The target is an acyltransferase from Bacillota.

Target sequence: MNSYSSITVKNNVQIGYNVMFGENVHVYDHNHIFTNKTMPFSRQGYKLKKVSIGDNCWIGTGTVILGGAQIGNNCVVGANCIIDFHIPDNSIVKNNSELRIEKINFK

Starting binder: QSFLKAKAKVKQEIDGEEYDIEITKTDDEITIRQSGLQINHPLTINNESEDAIKEALEQFLSLQ

Structure prediction before any mutation:
């Protein structure tokens, strides 16, 4: 089994002291642009948003951290979460597995 | 198409177990890859540096 965690950086990622990643955790500071109706998805490029993770955090197995994530100190992020928002210090994050469908707002 | 520009491997030892950290640089991104990744000291990865893979590698060496 080829299980690993990774950090892929196009702009900037900052990680504090004593951060443990479970298996299959992936960090990206970029999201693919898809809102230009006149271009194929493959040609729309990326929106870059910095990622920061504070001190003493545990990032659970299977979690994906995306551009704009700002995780505070002393946080536990559960397994299989998708994080692209601010998590205050001293938080536990649990996956709510409901799916949302929204229309693309093309520009 | 992204092409590999640089690749480095660093060994990390935690509690007597040895782990390989793989750092790769392609066109405009740098990737750090390890089974069970642990960051014991602050890490900043900045892809705008011309020597980004060397700078990333140096930080992982300081973590040992």
């Amino acid at each position: 089994m080829n299980s690993y965690s990774s950090i892929t950086v196009k702009n900037n990622v900052q990680i504090g002291y004593n951060v443990m990643f479970g298996e299959n955790v992936h960090v990206y500071d970029h999201n693919h642009i898809f809102t230009n109706k006149t271009m194929p998805f493959s040609r729309q490029g990326y929106k870059l948003k910095k990622v920061s993770i504070g001190d003493n955090c545990w990032i659970g197995t299977g979690t994906v951290i995306l551009g704009g994530a700002q995780i505070g100190n002393n946080c536990v992020v559960g397994a299989n979460c998708i994080i692209d928002f601010h998590i205050p210090d001293n938080s536990i994050v649990k996956n709510n597995s409901e799916l949302r469908i929204e229309k693309i707002n093309f520009k | 198409q992204s092409f590999l520009k640089a690749k480095a491997k660093v060994k990390q030892e935690i509690d007597g177990e040895e782990y390989d950290i793989e750092i790769t640089k392609t066109d405009d991104e740098i990737t750090i890859r390890q089974s069970g990744l642990q960051i014991n000291h602050p890490l900043t990865i900045n892809n705008e540096s011309e020597d980004a893979i060397k700078e990333a590698l140096e930080q992982f060496l300081s973590l040992q």

All structures and effects on binding described here were computed, and none was measured.

The first variant made the swap N47->A in a binder loop. N47 lay against the target's V9 and K10 and hydrogen-bonded to the backbones of K10 and N11. The swap was predicted to be harmless, and the starting design stayed in place. Alanine lost the bond to K10 but kept the main-chain bond to N11 and packed against V9, K10 and N11, so the amide seemed dispensable.

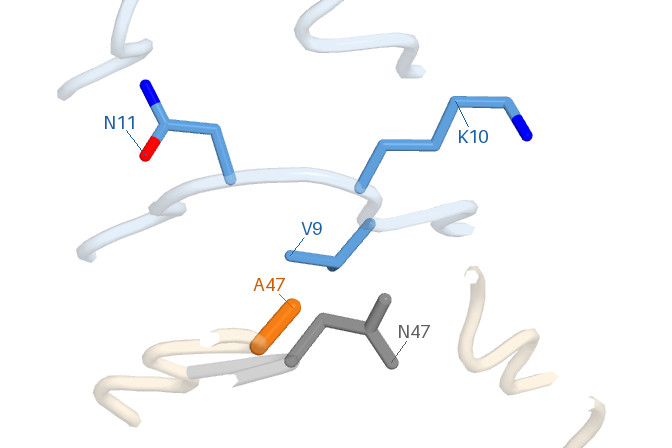
N47->A beside the target's V9, K10 and N11, with the old side chain in gray, the new one in orange and target residues in blue. These views use one predicted model apiece and draw its polar contacts as dashes; the text goes by what most predictions agree on, which may be fewer bonds.

Next came D15->L, Q34->G and S35->K together. D15 had no stable contact with the target, Q34 paired through its backbone with the target's S5, and S35 grazed S3 and Y4. Predicted affinity rose sharply, making this the best design so far. Glycine kept the bond to S5, lysine settled against Y4, and L15 made no lasting contact. The binder's H41 and P42 also gained packing on the target's Y17 and G16, respectively. No individual swap could be given the credit.

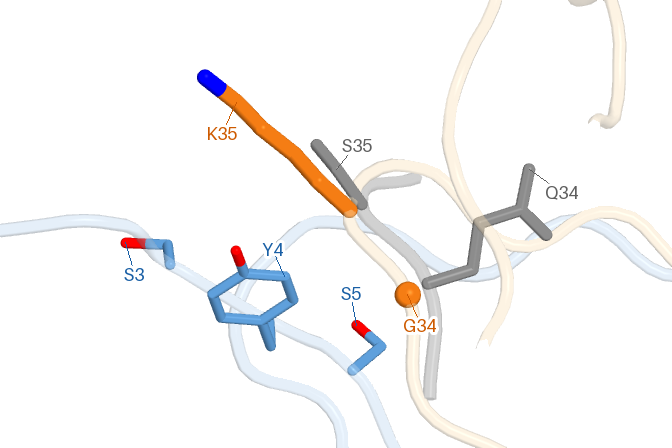
S35->K and Q34->G with the target's S3, Y4 and S5.

On that new background, I39->H replaced a strand residue that packed against the target's I15 and made backbone bonds to N18 and V19. The modelled interface deteriorated badly. Histidine preserved those bonds but lost I15, probably because a flat, polar ring is a poor partner for an aliphatic side chain.

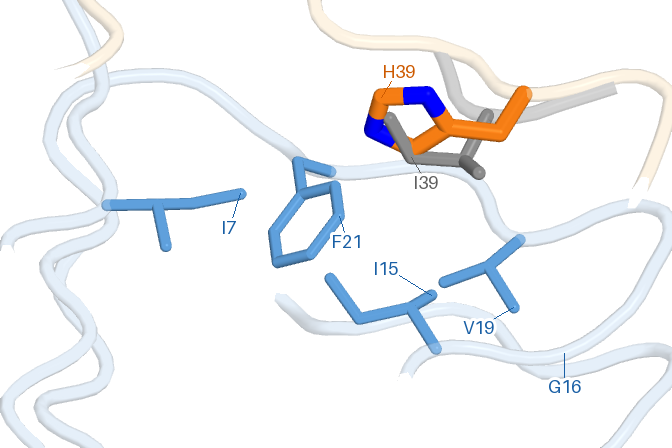
I39->H among the target's I7, I15, G16, V19 and F21.

Another variant combined E29->G, R33->D and G34->E. E29 touched the target's T8 and formed a salt bridge with K10, R33 lay along Y4 and S6, and G34 paired with S5. Predicted affinity fell steeply, and the binder could no longer be placed reliably. Losing the salt bridge or adding neighboring negative charges to a pairing strand could have been responsible.

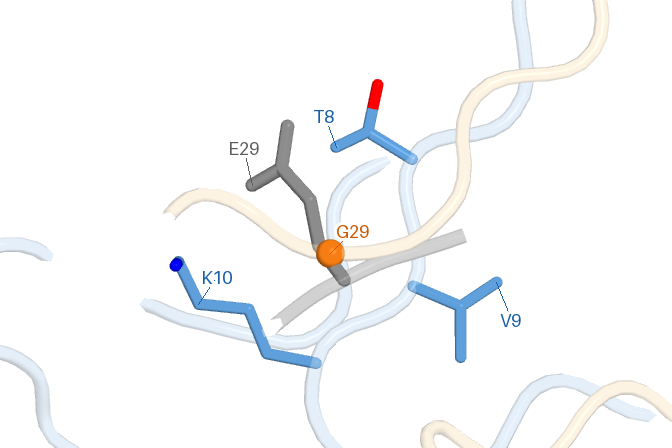
E29->G near the target's T8, V9 and K10.

K35->R exchanged one positive side chain for another in the loop where lysine rested on the target's Y4. This was predicted to be harmful. Arginine only brushed N2, S3 and Y4, suggesting that the fit of the side chain mattered beyond its charge.

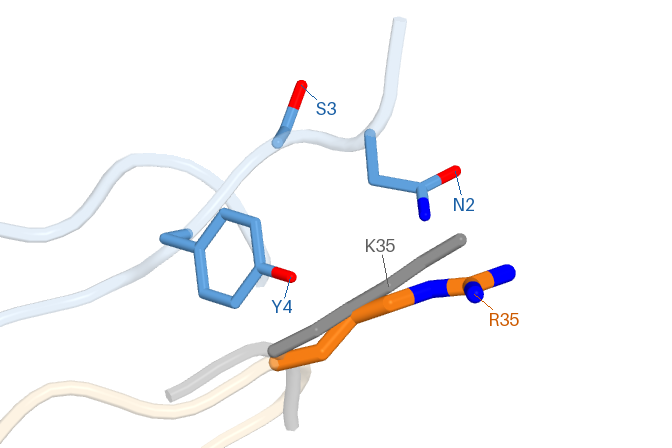
K35->R with the target's N2, S3 and Y4.

The binder's P42, a loop residue nestled against the target's G16 and Y17, was changed by P42->M. The modelled interface deteriorated. Methionine skimmed the stretch from Q14 to Y17, and the binder's T44 lost its packing on Q14. Proline's rigid ring may have both fitted this turn and steadied the strand that followed.

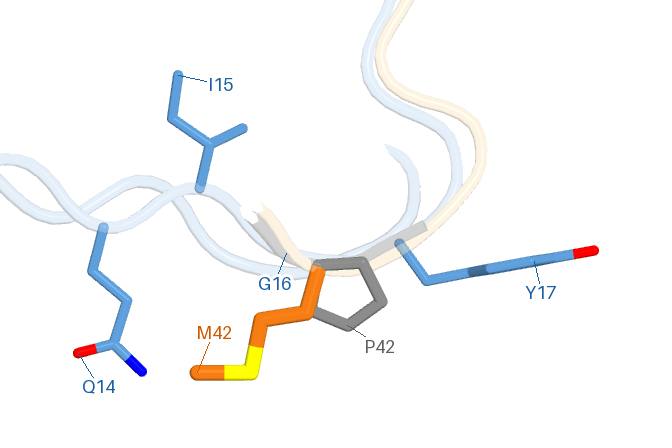
P42->M along the target's Q14, I15, G16 and Y17.

L37->F put an aromatic ring on a binder strand, where leucine packed against the target's S5, I7 and F21 and shared a backbone bond with F21. Predicted affinity held steady, so leucine stayed. Phenylalanine kept these contacts and added S6. The site apparently had room for a larger hydrophobic group without rewarding it.

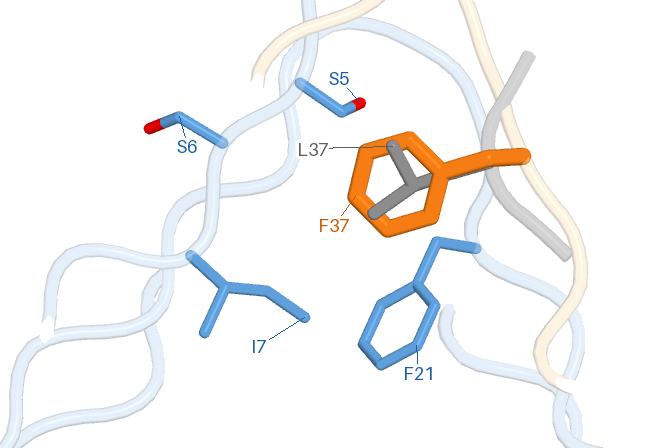
L37->F with the target's S5, S6, I7 and F21.

With R33->H, the strand residue lying along the target's Y4 and S6 became shorter. Predicted affinity fell. Histidine still met Y4 but no longer packed on S6, so arginine's reach along the target strand was probably useful.

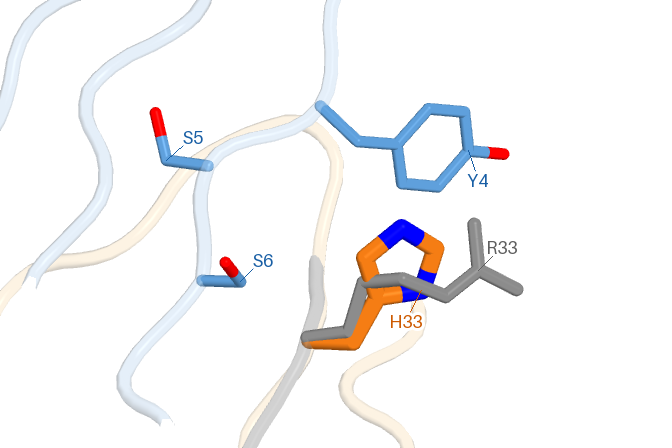
R33->H beside the target's Y4, S5 and S6.

L37->A trimmed the leucine that covered the target's S5, I7 and F21 to a methyl group. The swap was predicted to be very harmful. The backbone bond to F21 survived, but the side-chain packing vanished. The binder's I39 picked up contact with F21, which evidently could not replace the missing hydrophobic bulk.

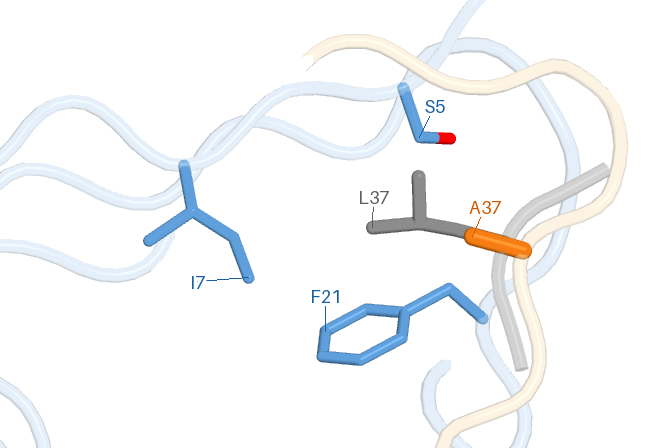
L37->A facing the target's S5, I7 and F21.

E29->Q, I30->Q and L37->D were then made together. E29 supplied the salt bridge to the target's K10, I30 paired with the backbone of V9, and L37 sat on S5, I7 and F21. The modelled interface deteriorated severely, leaving no trustworthy binding pose. A charge beside I7 and F21 would plausibly be costly, but the loss of the salt bridge or the isoleucine could also have contributed.

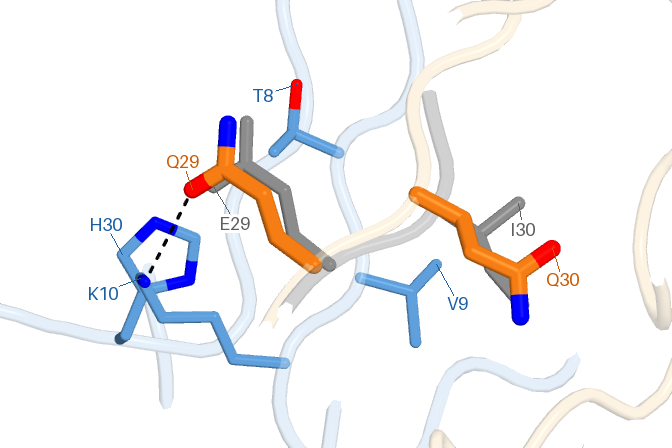
E29->Q and I30->Q with the target's T8, V9, K10 and H30.

I45->Q altered a strand residue that packed on the target's V9 and made a backbone bond to V13. Predicted affinity fell drastically, and no dependable pose emerged. Glutamine can make the same main-chain bonds as isoleucine, so the likely problem was a polar amide where V9 needed a nonpolar neighbor.

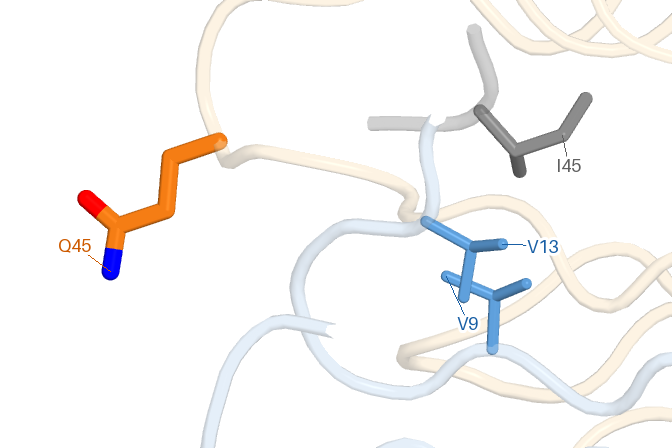
I45->Q laid onto the earlier design's pose, with the target's V9 and V13.

I32->Q made the same substitution on another binder strand, where isoleucine was backbone-bonded to the target's I7. It was predicted to be highly harmful, with the binder's position left uncertain. The backbone contact did not explain this. Isoleucine favors strands and may have supported the hydrophobic interior that held this one in place.

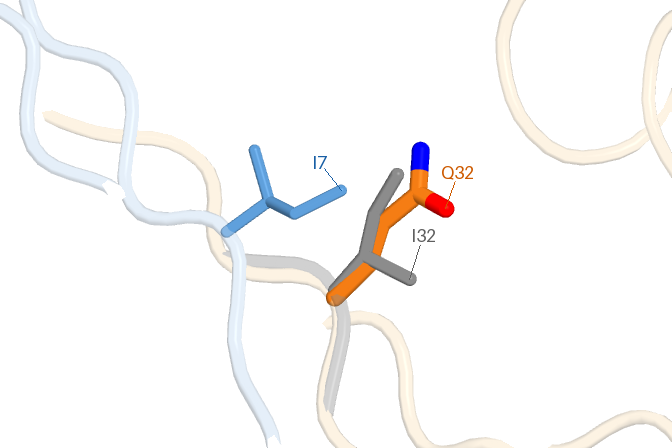
I32->Q opposite the target's I7.

G34->Y added a large ring to the glycine that paired with the target's S5. The modelled interface deteriorated greatly. Tyrosine kept the backbone bond and packed on S5, but the binder's L37 lost contact with I7 and F21. The ring probably crowded leucine away from that hydrophobic patch, a loss that gains around the target's T8 and V9 did not offset.

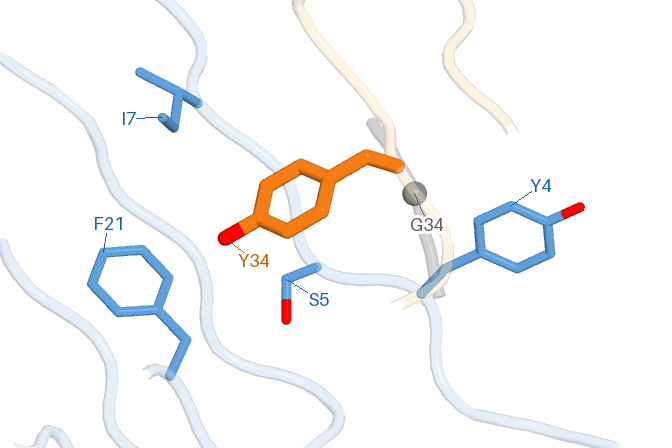
G34->Y among the target's Y4, S5, I7 and F21.

L37->I changed only the branching of the side chain resting on the target's S5, I7 and F21. Predicted affinity rose, and this became the best design so far. Isoleucine retained S5 and F21, though not I7 in this model, while the binder's I14 gained packing on the target's M20. That gain had also appeared with phenylalanine, to no benefit, so a likelier reason was isoleucine's preference for strands combined with sufficient hydrophobic bulk.

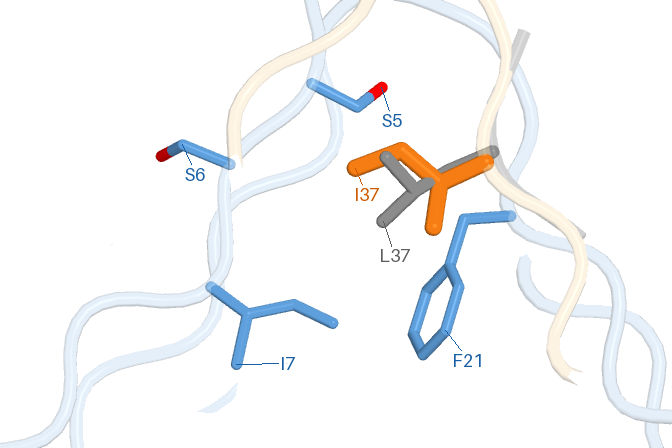
L37->I with the target's S5, S6, I7 and F21.

A further variant restored two starting residues, G34->Q and K35->S, and added N47->A. G34 paired with the target's S5, K35 now only skirted S3 to S5, G22 and E23, and N47 bonded to K10 and N11. Predicted affinity fell a long way. The new residues kept the main-chain bonds to S5 and N11, but the bond to K10 disappeared, as did the binder's I14 contact with the target's M20. Since N47->A had earlier been neutral alone, suspicion fell on the reversions, without distinguishing between them.

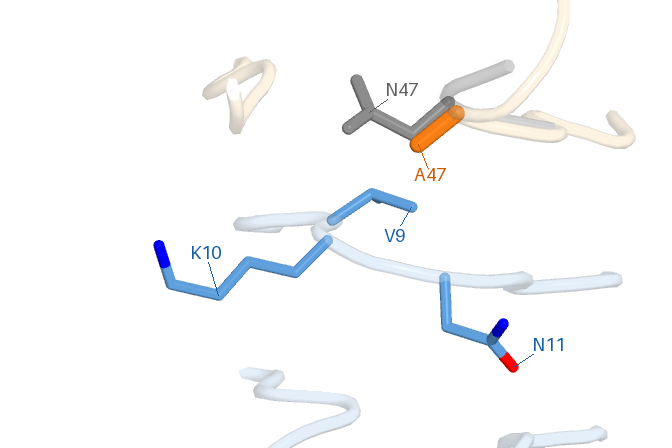
N47->A next to the target's V9, K10 and N11.

I39->A shortened the residue that packed on the target's I15 and paired with N18 and V19. This was predicted to be strongly harmful. As with histidine, the backbone bonds remained while the I15 contact went, and the binder's I14 also came off the target's M20. Strand pairing alone did not seem to be enough here.

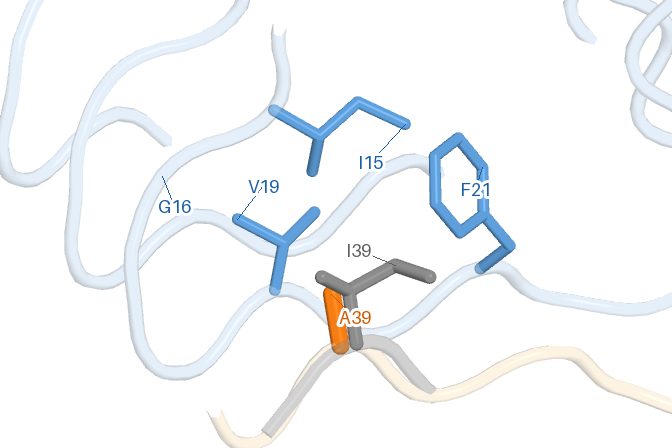
I39->A with the target's I15, G16, V19 and F21.

T31->Y enlarged a strand residue that made only glancing contact with the target's S6, I7 and T8. The modelled interface deteriorated. Tyrosine packed on T8 and the binder's K35 regained the target's Y4, so the contacts offered no explanation.

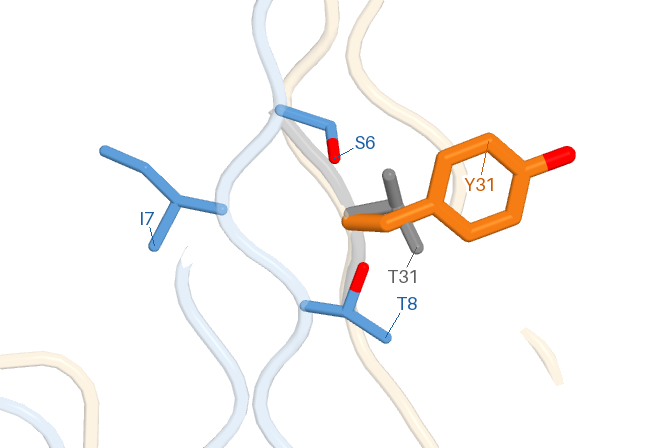
T31->Y across from the target's S6, I7 and T8.

I23->L changed a binder strand residue that had no lasting contact with the target. The swap was predicted to be helpful and was carried into the best design so far. Leucine did not engage the target either, but the binder's E48 gained a hydrogen bond to the target's N11, while N47 stopped packing against it. The effect was presumably indirect, perhaps through adjusted packing within the binder.

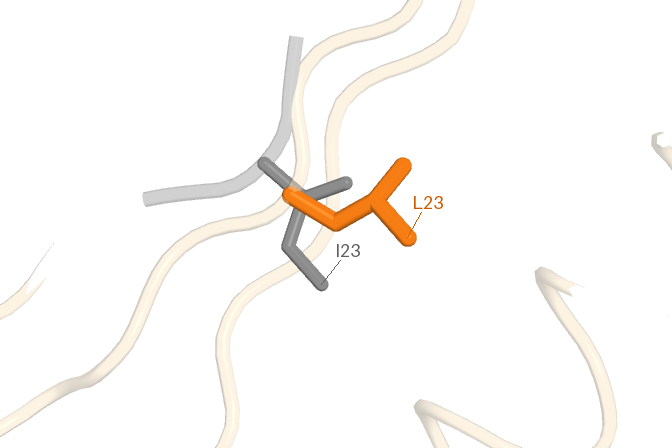
I23->L, with no target residue near enough to be drawn.

T44->S removed a methyl group from the strand residue that leaned on the target's Q14. Predicted affinity fell markedly. Serine merely grazed V13 and Q14, and farther away the binder's I37 lost a contact it had regained with the target's I7. Threonine's branch probably provided both packing and a steadier strand.

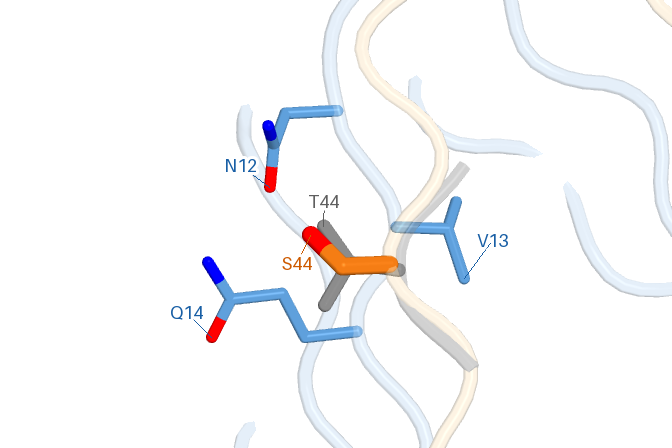
T44->S beside the target's N12, V13 and Q14.

The best design overall carried D15->L, I23->L, Q34->G, S35->K and L37->I. Its modelled interface was confidently placed, and its predicted affinity was far above that of the start.

Final binder: QSFLKAKAKVKQEILGEEYDIELTKTDDEITIRGKGIQINHPLTINNESEDAIKEALEQFLSLQ

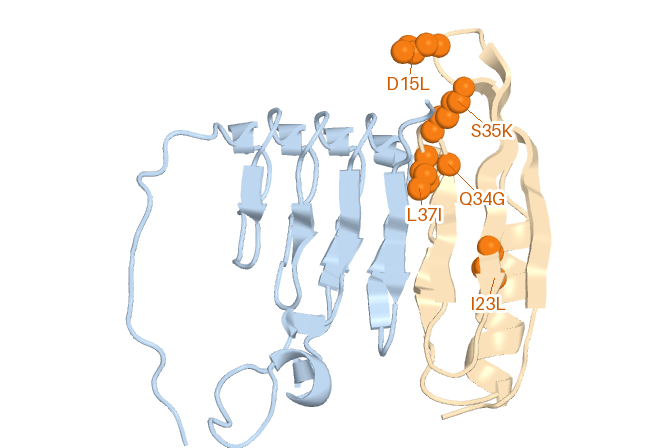
The final complex, with the target in pale blue, the binder in pale orange and side chains that differ from the start as orange spheres.

For this target, the predictions favored a binder that paired its strands with the target's backbone, from S5 to V9, V13 to I15 and N18 to F21, and backed that pairing with hydrophobic side chains. Isoleucine was preferred at binder position 37 against the target's I7 and F21, at 39 against I15, and at 45 against V9, as well as at 32. Leucine and phenylalanine were tolerated at 37, but every alanine or polar replacement tried at these positions came with a large predicted loss.

Around that core, the models favored the binder's long R33 along the target's Y4, rigid P42 against G16 and Y17, and branched T44 on Q14. The binder's G34 and K35 were best kept together, and leucine was favored at 23. An acidic binder residue at 29 suited the target's K10, although it was never tested alone, while the amide at 47 appeared optional. The predictions argued against tyrosine at binder positions 31 and 34, arginine at 35, and any new contact gained at the expense of covering the target's hydrophobic residues.